Designing a minibinder against a DUF2202 domain-containing protein

An arginine on one of the target's helices offers a binder two things at once: a positively charged tip to pair with and a long hydrocarbon stem to lean against. The target is a DUF2202 domain-containing protein from Rhodospirillales, and the sequence here may be a single domain of it.

Target sequence: MTCRRDMEPCGCSTPEGHGRCLTDAARAALLAALDMEYRAAAVYEAVLRRFGPMPPFTHVLRSEQRHAAVLGALLEGHGVAAPPSSYDPAQVSLPASLWEACEAAAAGKEASAERYDRDLLPAAEGHEEVRTVFLRLRDAALHCQLPAFRHWIELHRREEPTGDAA

Starting binder, 67 residues: MPRFSFSAAEELLKLEEEEFAFILQRERKKTGDARAAEEFAFASNSADVVFGRFIAARRRSSRRRRR

Backbone model:
Amino acid sequence: MTCRRDMEPCGCSTPEGHGRCLTDAARAALLAALDMEYRAAAVYEAVLRRFGPMPPFTHVLRSEQRHAAVLGALLEGHGVAAPPSSYDPAQVSLPASLWEACEAAAAGKEASAERYDRDLLPAAEGHEEVRTVFLRLRDAALHCQLPAFRHWIELHRREEPTGDAA
Amino acid sequence: MPRFSFSAAEELLKLEEEEFAFILQRERKKTGDARAAEEFAFASNSADVVFGRFIAARRRSSRRRRR
């Protein structure tokens, strides 16, 4: 049986139905944001297993765990069960070096911020609380995590063998 | 049942921002400045406490909704 208000995943039955039930687009955006955090966390955990407890990956892994918890709680507050991560760090394919892992992670943070701007924030229109969290996570990617990766990329360049000037 | 606490999430993310600011400041200055180290420790410990409470609240909510 299909309801016209077909909001089974929402789980809410409020008389208002407004503002608290996520639109399909907003629900999909929240799940996509959570998946992005899960994927990033799996990558960083894989890096830490391969290379040891190295900054910036120690700091950014903690960051991704916090972000996933915030998004999960936001989903649950809207009556949507937050799925667990489907990513296994043991199955992650890593670049050959820590420097390359930092470069890939930096590019990943840029791509994440672009996805918030292009896709996720528009999909959350009308959901001010969701949009505020998305803006905070976008800003964390650009102003916290990305600078951390770029700092450590520069450190690795300085510690390369004497071929860096050539 | 506690709802999603926007204020708890905002506090956590602000403490994280402060944590990263101190990390980068310390690395750029290469300083053992006791004040900078103390500020990092405070921000980091505060974030851990808020995160722990955040996680515990989610677990209690989850358990109560099941039978």

That arginine is target Arg66. It lies in a mostly helical site, between target His59, Arg62 and Ser63 on one side and the nonpolar Ala69, Val70, Ala73 and Leu74 on the other. The binder covers the site with two helices and an N-terminal loop. All structures and binding outcomes described here are computed predictions, not measurements.

Each variant changes the binder and is compared with the template, the best design so far. The first template is the starting binder.

1. What happens when Phe6→Asn, Leu12→Phe, Glu16→Asp and Arg58→Thr are made together? Result: Predicted affinity decreases. In the template's first helix, Phe6 lies against target Glu129, Thr132 and Val133, Leu12 against target Arg66, and Glu16 bonds to target Ser63, Arg66 and His67. In the second, Arg58 pairs with target Glu76. The variant cannot be placed reliably on the target, and no single change can be blamed.

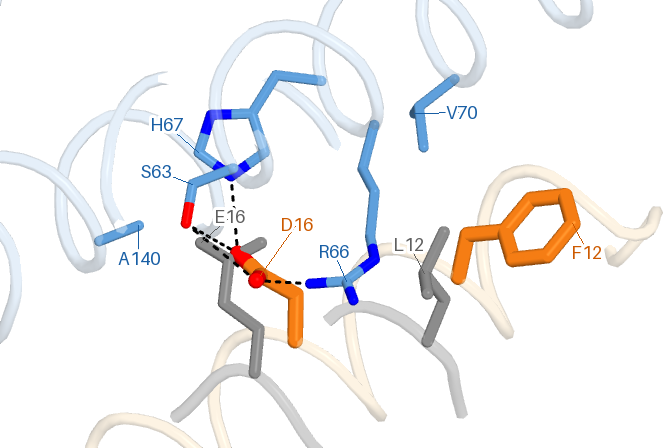
Glu16→Asp and Leu12→Phe near target Ser63, Arg66, His67 and Val70, with old side chains in gray, new ones in orange and target residues in blue. The close-ups each come from a single predicted structure, whose polar contacts are dashed; some don't hold up in repeat predictions, and the text doesn't count them.

2. How does Leu12→Met fare on its own? Result: The variant comes out behind in the prediction. Binder Leu12 rests against target Arg66, while the methionine variant has no dependable pose. Both side chains are nonpolar, so leucine's compact, branched shape may be what matters.

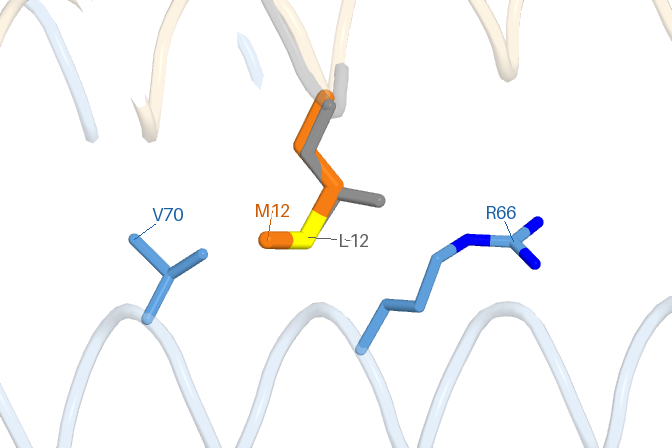
Leu12→Met beside target Arg66 and Val70.

3. What does Glu19→Gln do in the first helix? Result: Predicted binding is reduced. Binder Glu19 forms salt bridges with target Arg62 and Arg66. Neutral glutamine cannot form these, but with the variant's placement uncertain, it is unclear whether the lost charge or the new amide is responsible.

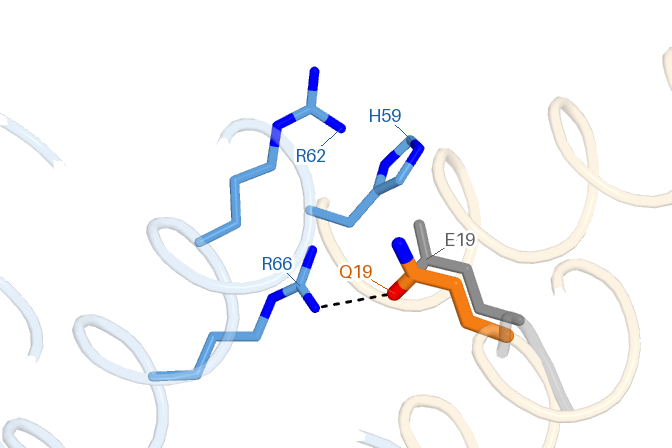
Glu19→Gln with target His59, Arg62 and Arg66.

4. What follows from Phe4→Ala in the N-terminal loop? Result: The modelled interface deteriorates. The binder's ring covers target Val70, Ala73, Leu74 and Glu129, and no reliable arrangement emerges without it. A methyl group is probably too small to cover this largely nonpolar patch.

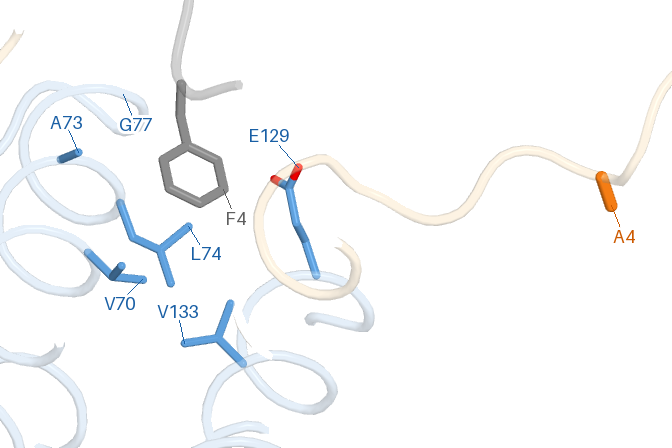
Phe4→Ala, laid onto the template's pose, with target Val70, Ala73, Leu74 and Glu129.

5. How does the first helix take Glu16→Phe? Result: Predicted affinity decreases. Binder Glu16 hydrogen-bonds to target Ser63 and His67 and pairs with the charge of target Arg66. The new contacts cannot be determined, but a phenyl ring can make none of these bonds and is probably a poor match for so polar a spot.

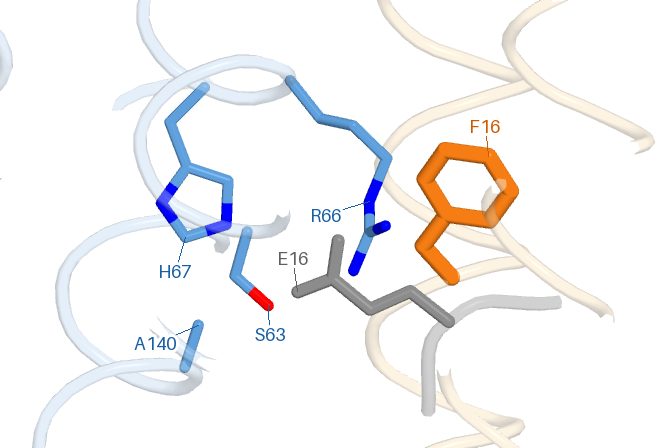
Glu16→Phe among target Ser63, Arg66 and His67.

6. What is the effect of Leu13→Met in the same helix? Result: Predicted binding is reduced. Binder Leu13 sits against target Arg136 and Leu137, whereas the variant finds no convincing position. The more flexible methionine may fill that space less snugly.

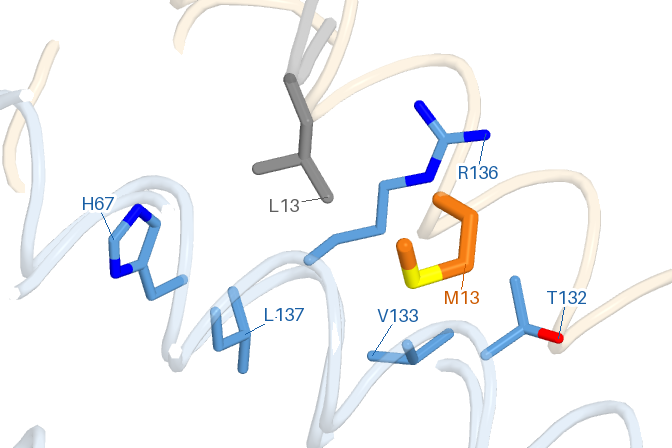
Leu13→Met, laid onto the template's pose, with target Val133, Arg136 and Leu137.

7. What comes of combining Phe6→His, Glu17→Tyr, Phe20→Met and Leu24→Ile? Result: This variant comes out behind in the prediction. Along the template's first helix, Phe6 meets the patch around target Val133, Glu17 touches target Cys144, Phe20 reaches from target His59 to Ala148, and Leu24 meets target Pro147, Ala148 and His151. Giving up both phenyl rings may cost nonpolar packing, but the new pose is uncertain and the changes cannot be separated.

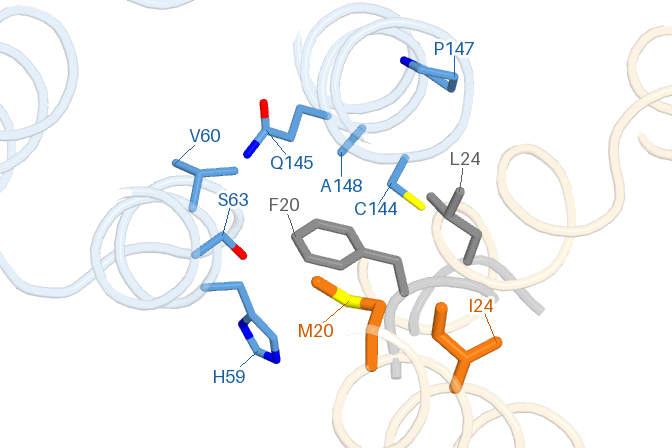
Phe20→Met and Leu24→Ile with target His59, Val60, Cys144, Pro147 and Ala148.

8. How does Ile23→Lys, late in the first helix, compare with the template? Result: The modelled interface deteriorates. Binder Ile23 leans on target His59, and the lysine variant has no trustworthy placement. A positive charge plausibly suits this spot less than a nonpolar side chain does.

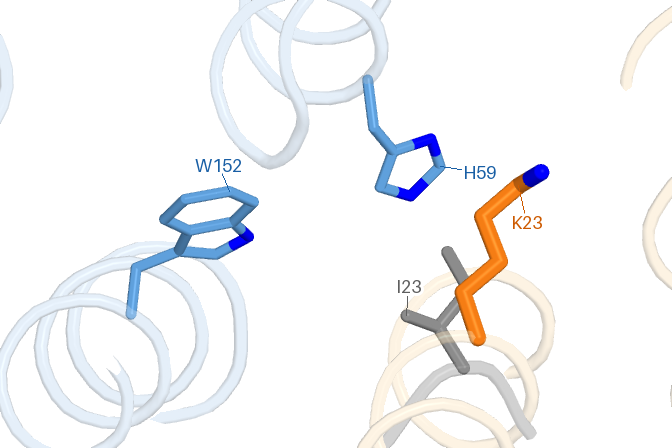
Ile23→Lys near target His59 and Trp152.

9. What happens with Leu12→Tyr? Result: Predicted affinity decreases. Where binder Leu12 lies along target Arg66, tyrosine brings a bulky ring with a polar tip, and no clear pose results. Taken with the methionine variant, this suggests a preference for leucine's size and shape.

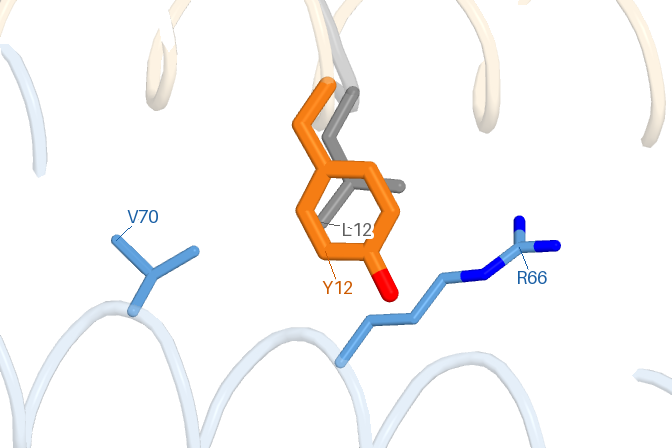
Leu12→Tyr beside target Arg66 and Val70.

10. What does Glu10→Leu do in the first helix? Result: Predicted affinity increases. The binder gives up a salt bridge to target Arg136, and the leucine settles against target Thr132. In the second helix, binder Phe40 now meets target His59 and binder Asp48 gains a salt bridge to target Arg66. The benefit may therefore lie in how the whole binder sits. This variant becomes the template.

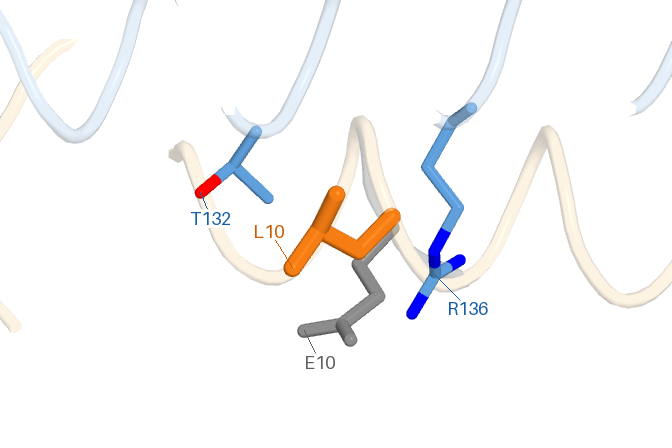
Glu10→Leu with target Thr132 and Arg136.

11. How does the second helix take Phe54→Lys? Result: Predicted binding is reduced. Binder Phe54 covers target Ala69, Val70 and Ala73, whereas lysine makes no lasting contact, probably because this nonpolar patch offers its charge nothing. The binder shifts: it gains contacts with target Val70 and Leu155, but its Phe40 leaves target His59, and its Asp48 and Phe51 lose their interactions with target Arg66.

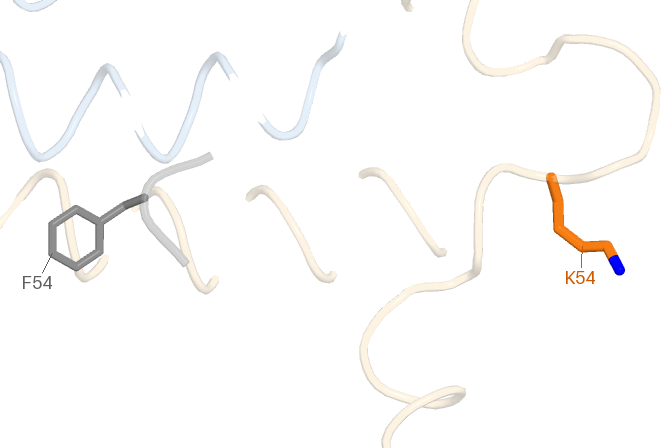
Phe54→Lys, with the old binder laid onto the new pose and no target residue close enough to draw.

12. What happens when Ala9→Ile, Glu16→Asp, Phe20→Trp and Ile23→Phe enter the first helix together? Result: The modelled interface improves. Binder Ile9 reaches beyond target Val70 to Ala73 and Leu74. Binder Asp16 keeps the bonds to target Ser63, Arg66 and His67. Binder Trp20 retains the phenylalanine's neighbours and adds a hydrogen bond to target Ser63, while binder Phe23 keeps target His59 and exchanges target Trp152 for Pro55 and Pro56. Elsewhere, binder Leu13 trades target Leu137 for Val70, and binder Phe4 and Leu10 lose their packing against target Leu74 and Thr132, respectively. Larger nonpolar side chains may fill the site better, though no change can be credited alone. All four pass into the template.

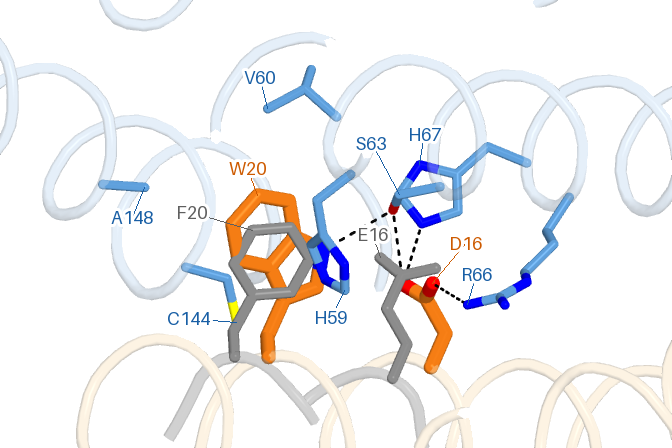
Phe20→Trp and Glu16→Asp with target His59, Ser63, Arg66, His67 and Cys144.

13. What is the effect of Glu19→Ala? Result: The variant comes out ahead in the prediction. The salt bridges to target Arg62 and Arg66 disappear, and alanine only grazes target His59. Binder Asp16 stops packing against target Arg66, but binder Phe23, Leu24 and Ala47 gain contacts with target Ala148, Cys144 and Arg66, respectively. A small side chain may let the helices settle while binder Asp48 still pairs with both arginines. This variant is the new template.

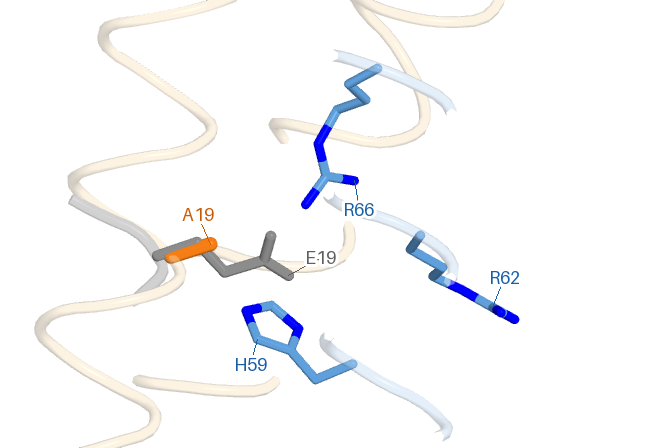
Glu19→Ala with target His59, Arg62 and Arg66.

14. What follows from Glu27→Gln at the end of the first helix? Result: Predicted affinity decreases sharply. Like the glutamate, glutamine touches target His151 and has a backbone hydrogen bond with it, and it adds contact with target Ala148 and a hydrogen bond to target Trp152. These local contacts do not explain the drop. Farther off, despite some gains, binder Ile9 and Leu12 lose target Val70 and Leu12 also loses target Arg66, which may contribute.

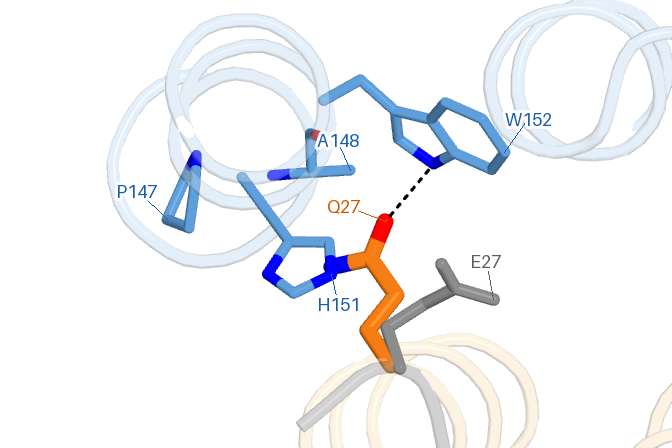
Glu27→Gln near target Ala148, His151 and Trp152.

15. How does Ala19→Gln fare? Result: The modelled interface deteriorates markedly. Alanine skims target His59, and glutamine merely brushes that residue and target Arg66. New contacts appear elsewhere, but binder Phe23 loses target Ala148, binder Leu24 loses target Pro147, and binder Glu27 loses its backbone hydrogen bond with target His151. Glutamine has now trailed both glutamate and alanine, perhaps because it has glutamate's bulk without the compensating salt bridges.

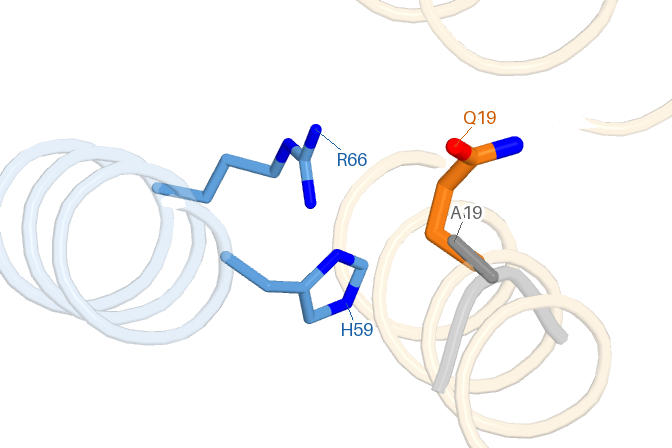
Ala19→Gln beside target His59 and Arg66.

16. What does Lys29→Ala do in the loop between the helices? Result: Predicted binding is essentially unchanged. Neither side chain keeps up any contact with the target, which probably explains the indifference. The template retains Lys29.

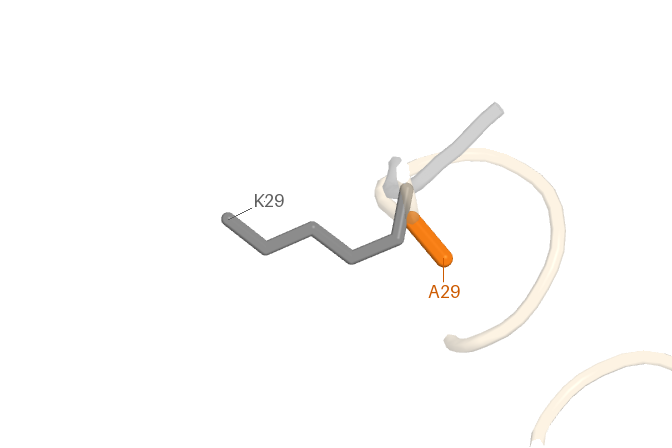
Lys29→Ala, with no target residue near enough to draw.

17. What happens with Leu13→Pro? Result: Predicted binding is greatly reduced. In this template Leu13 nestles among target Val70, Val133 and Arg136, and the variant cannot be positioned with any confidence. Proline is shorter and lacks the backbone NH that a helix uses for hydrogen bonding, so it probably both removes packing and distorts the first helix.

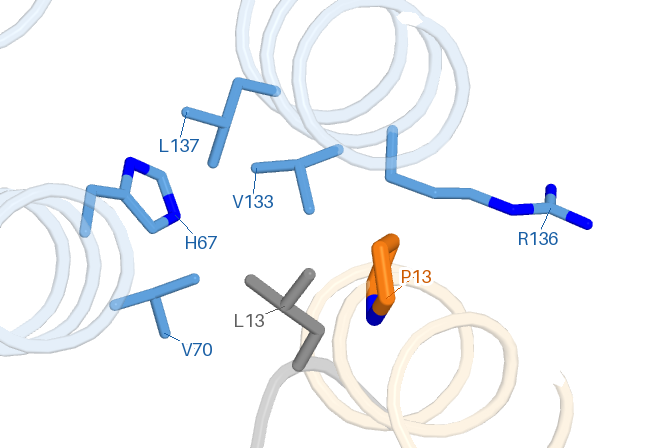
Leu13→Pro among target Val70, Val133, Arg136 and Leu137.

18. What comes of combining Leu10→Glu, Glu27→Gln, Ala56→Arg and Ser62→Arg? Result: Predicted affinity stays about the same. Binder position 10 has only glancing contact before and after. Binder Gln27 adds target Ala148 but loses the backbone hydrogen bond with target His151. In the second helix, position 56 stays clear of the target, while binder Arg62 forms a salt bridge with target Glu76, which the serine scarcely reached. Glu27→Gln is costly alone, so the other changes apparently offset it, though which does so is unknown. None is carried forward.

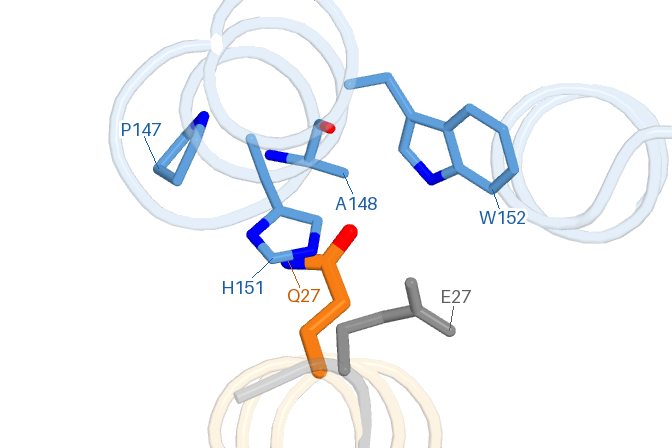
Glu27→Gln with target Pro147, Ala148, His151 and Trp152.

The best design overall is variant 13, which comes out far ahead of the starting binder in the prediction and has a confidently modelled interface. It carries Ala9→Ile, Glu10→Leu, Glu16→Asp, Glu19→Ala, Phe20→Trp and Ile23→Phe.

Final binder: MPRFSFSAILELLKLDEEAWAFFLQRERKKTGDARAAEEFAFASNSADVVFGRFIAARRRSSRRRRR

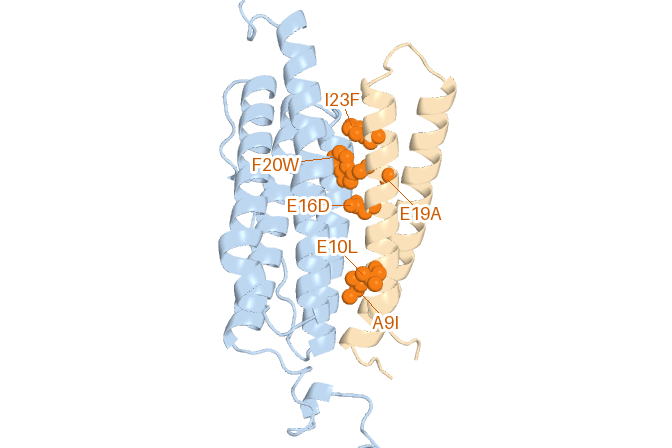
The whole final complex, with the target in pale blue, the binder in pale orange and side chains that differ from the start as orange spheres.

Against this target, the predictions favor a broad nonpolar face with well-placed charges. Binder Phe4, Phe6, Ile9, Leu12, Leu13, Phe51 and Phe54 cover the surface around target Arg66, Val70, Ala73 and Val133. Toward the other end, the aromatic binder residues Trp20, Phe23 and Phe40 gather around target His59, and binder Leu24 rests on target Pro147 and Ala148.

The favored polar pattern is an acid at binder position 16 for target Ser63, Arg66 and His67, with binder Glu27 kept beside target His151. The final model also pairs binder Glu17 with target Arg136, binder Asp48 with target Arg62 and Arg66, and binder Arg58 with target Glu76, although none of these is tested alone. Some salt bridges can be given up: as single changes, alanine at binder position 19 and leucine at 10 each come out ahead of glutamate.

In the binder, the predictions argue against shrinking Phe4, replacing Leu12 or Leu13 even with methionine, and putting proline in the first helix. They also disfavor lysine at 23 or 54, phenylalanine at 16, glutamine at 19 and a lone change to glutamine at 27.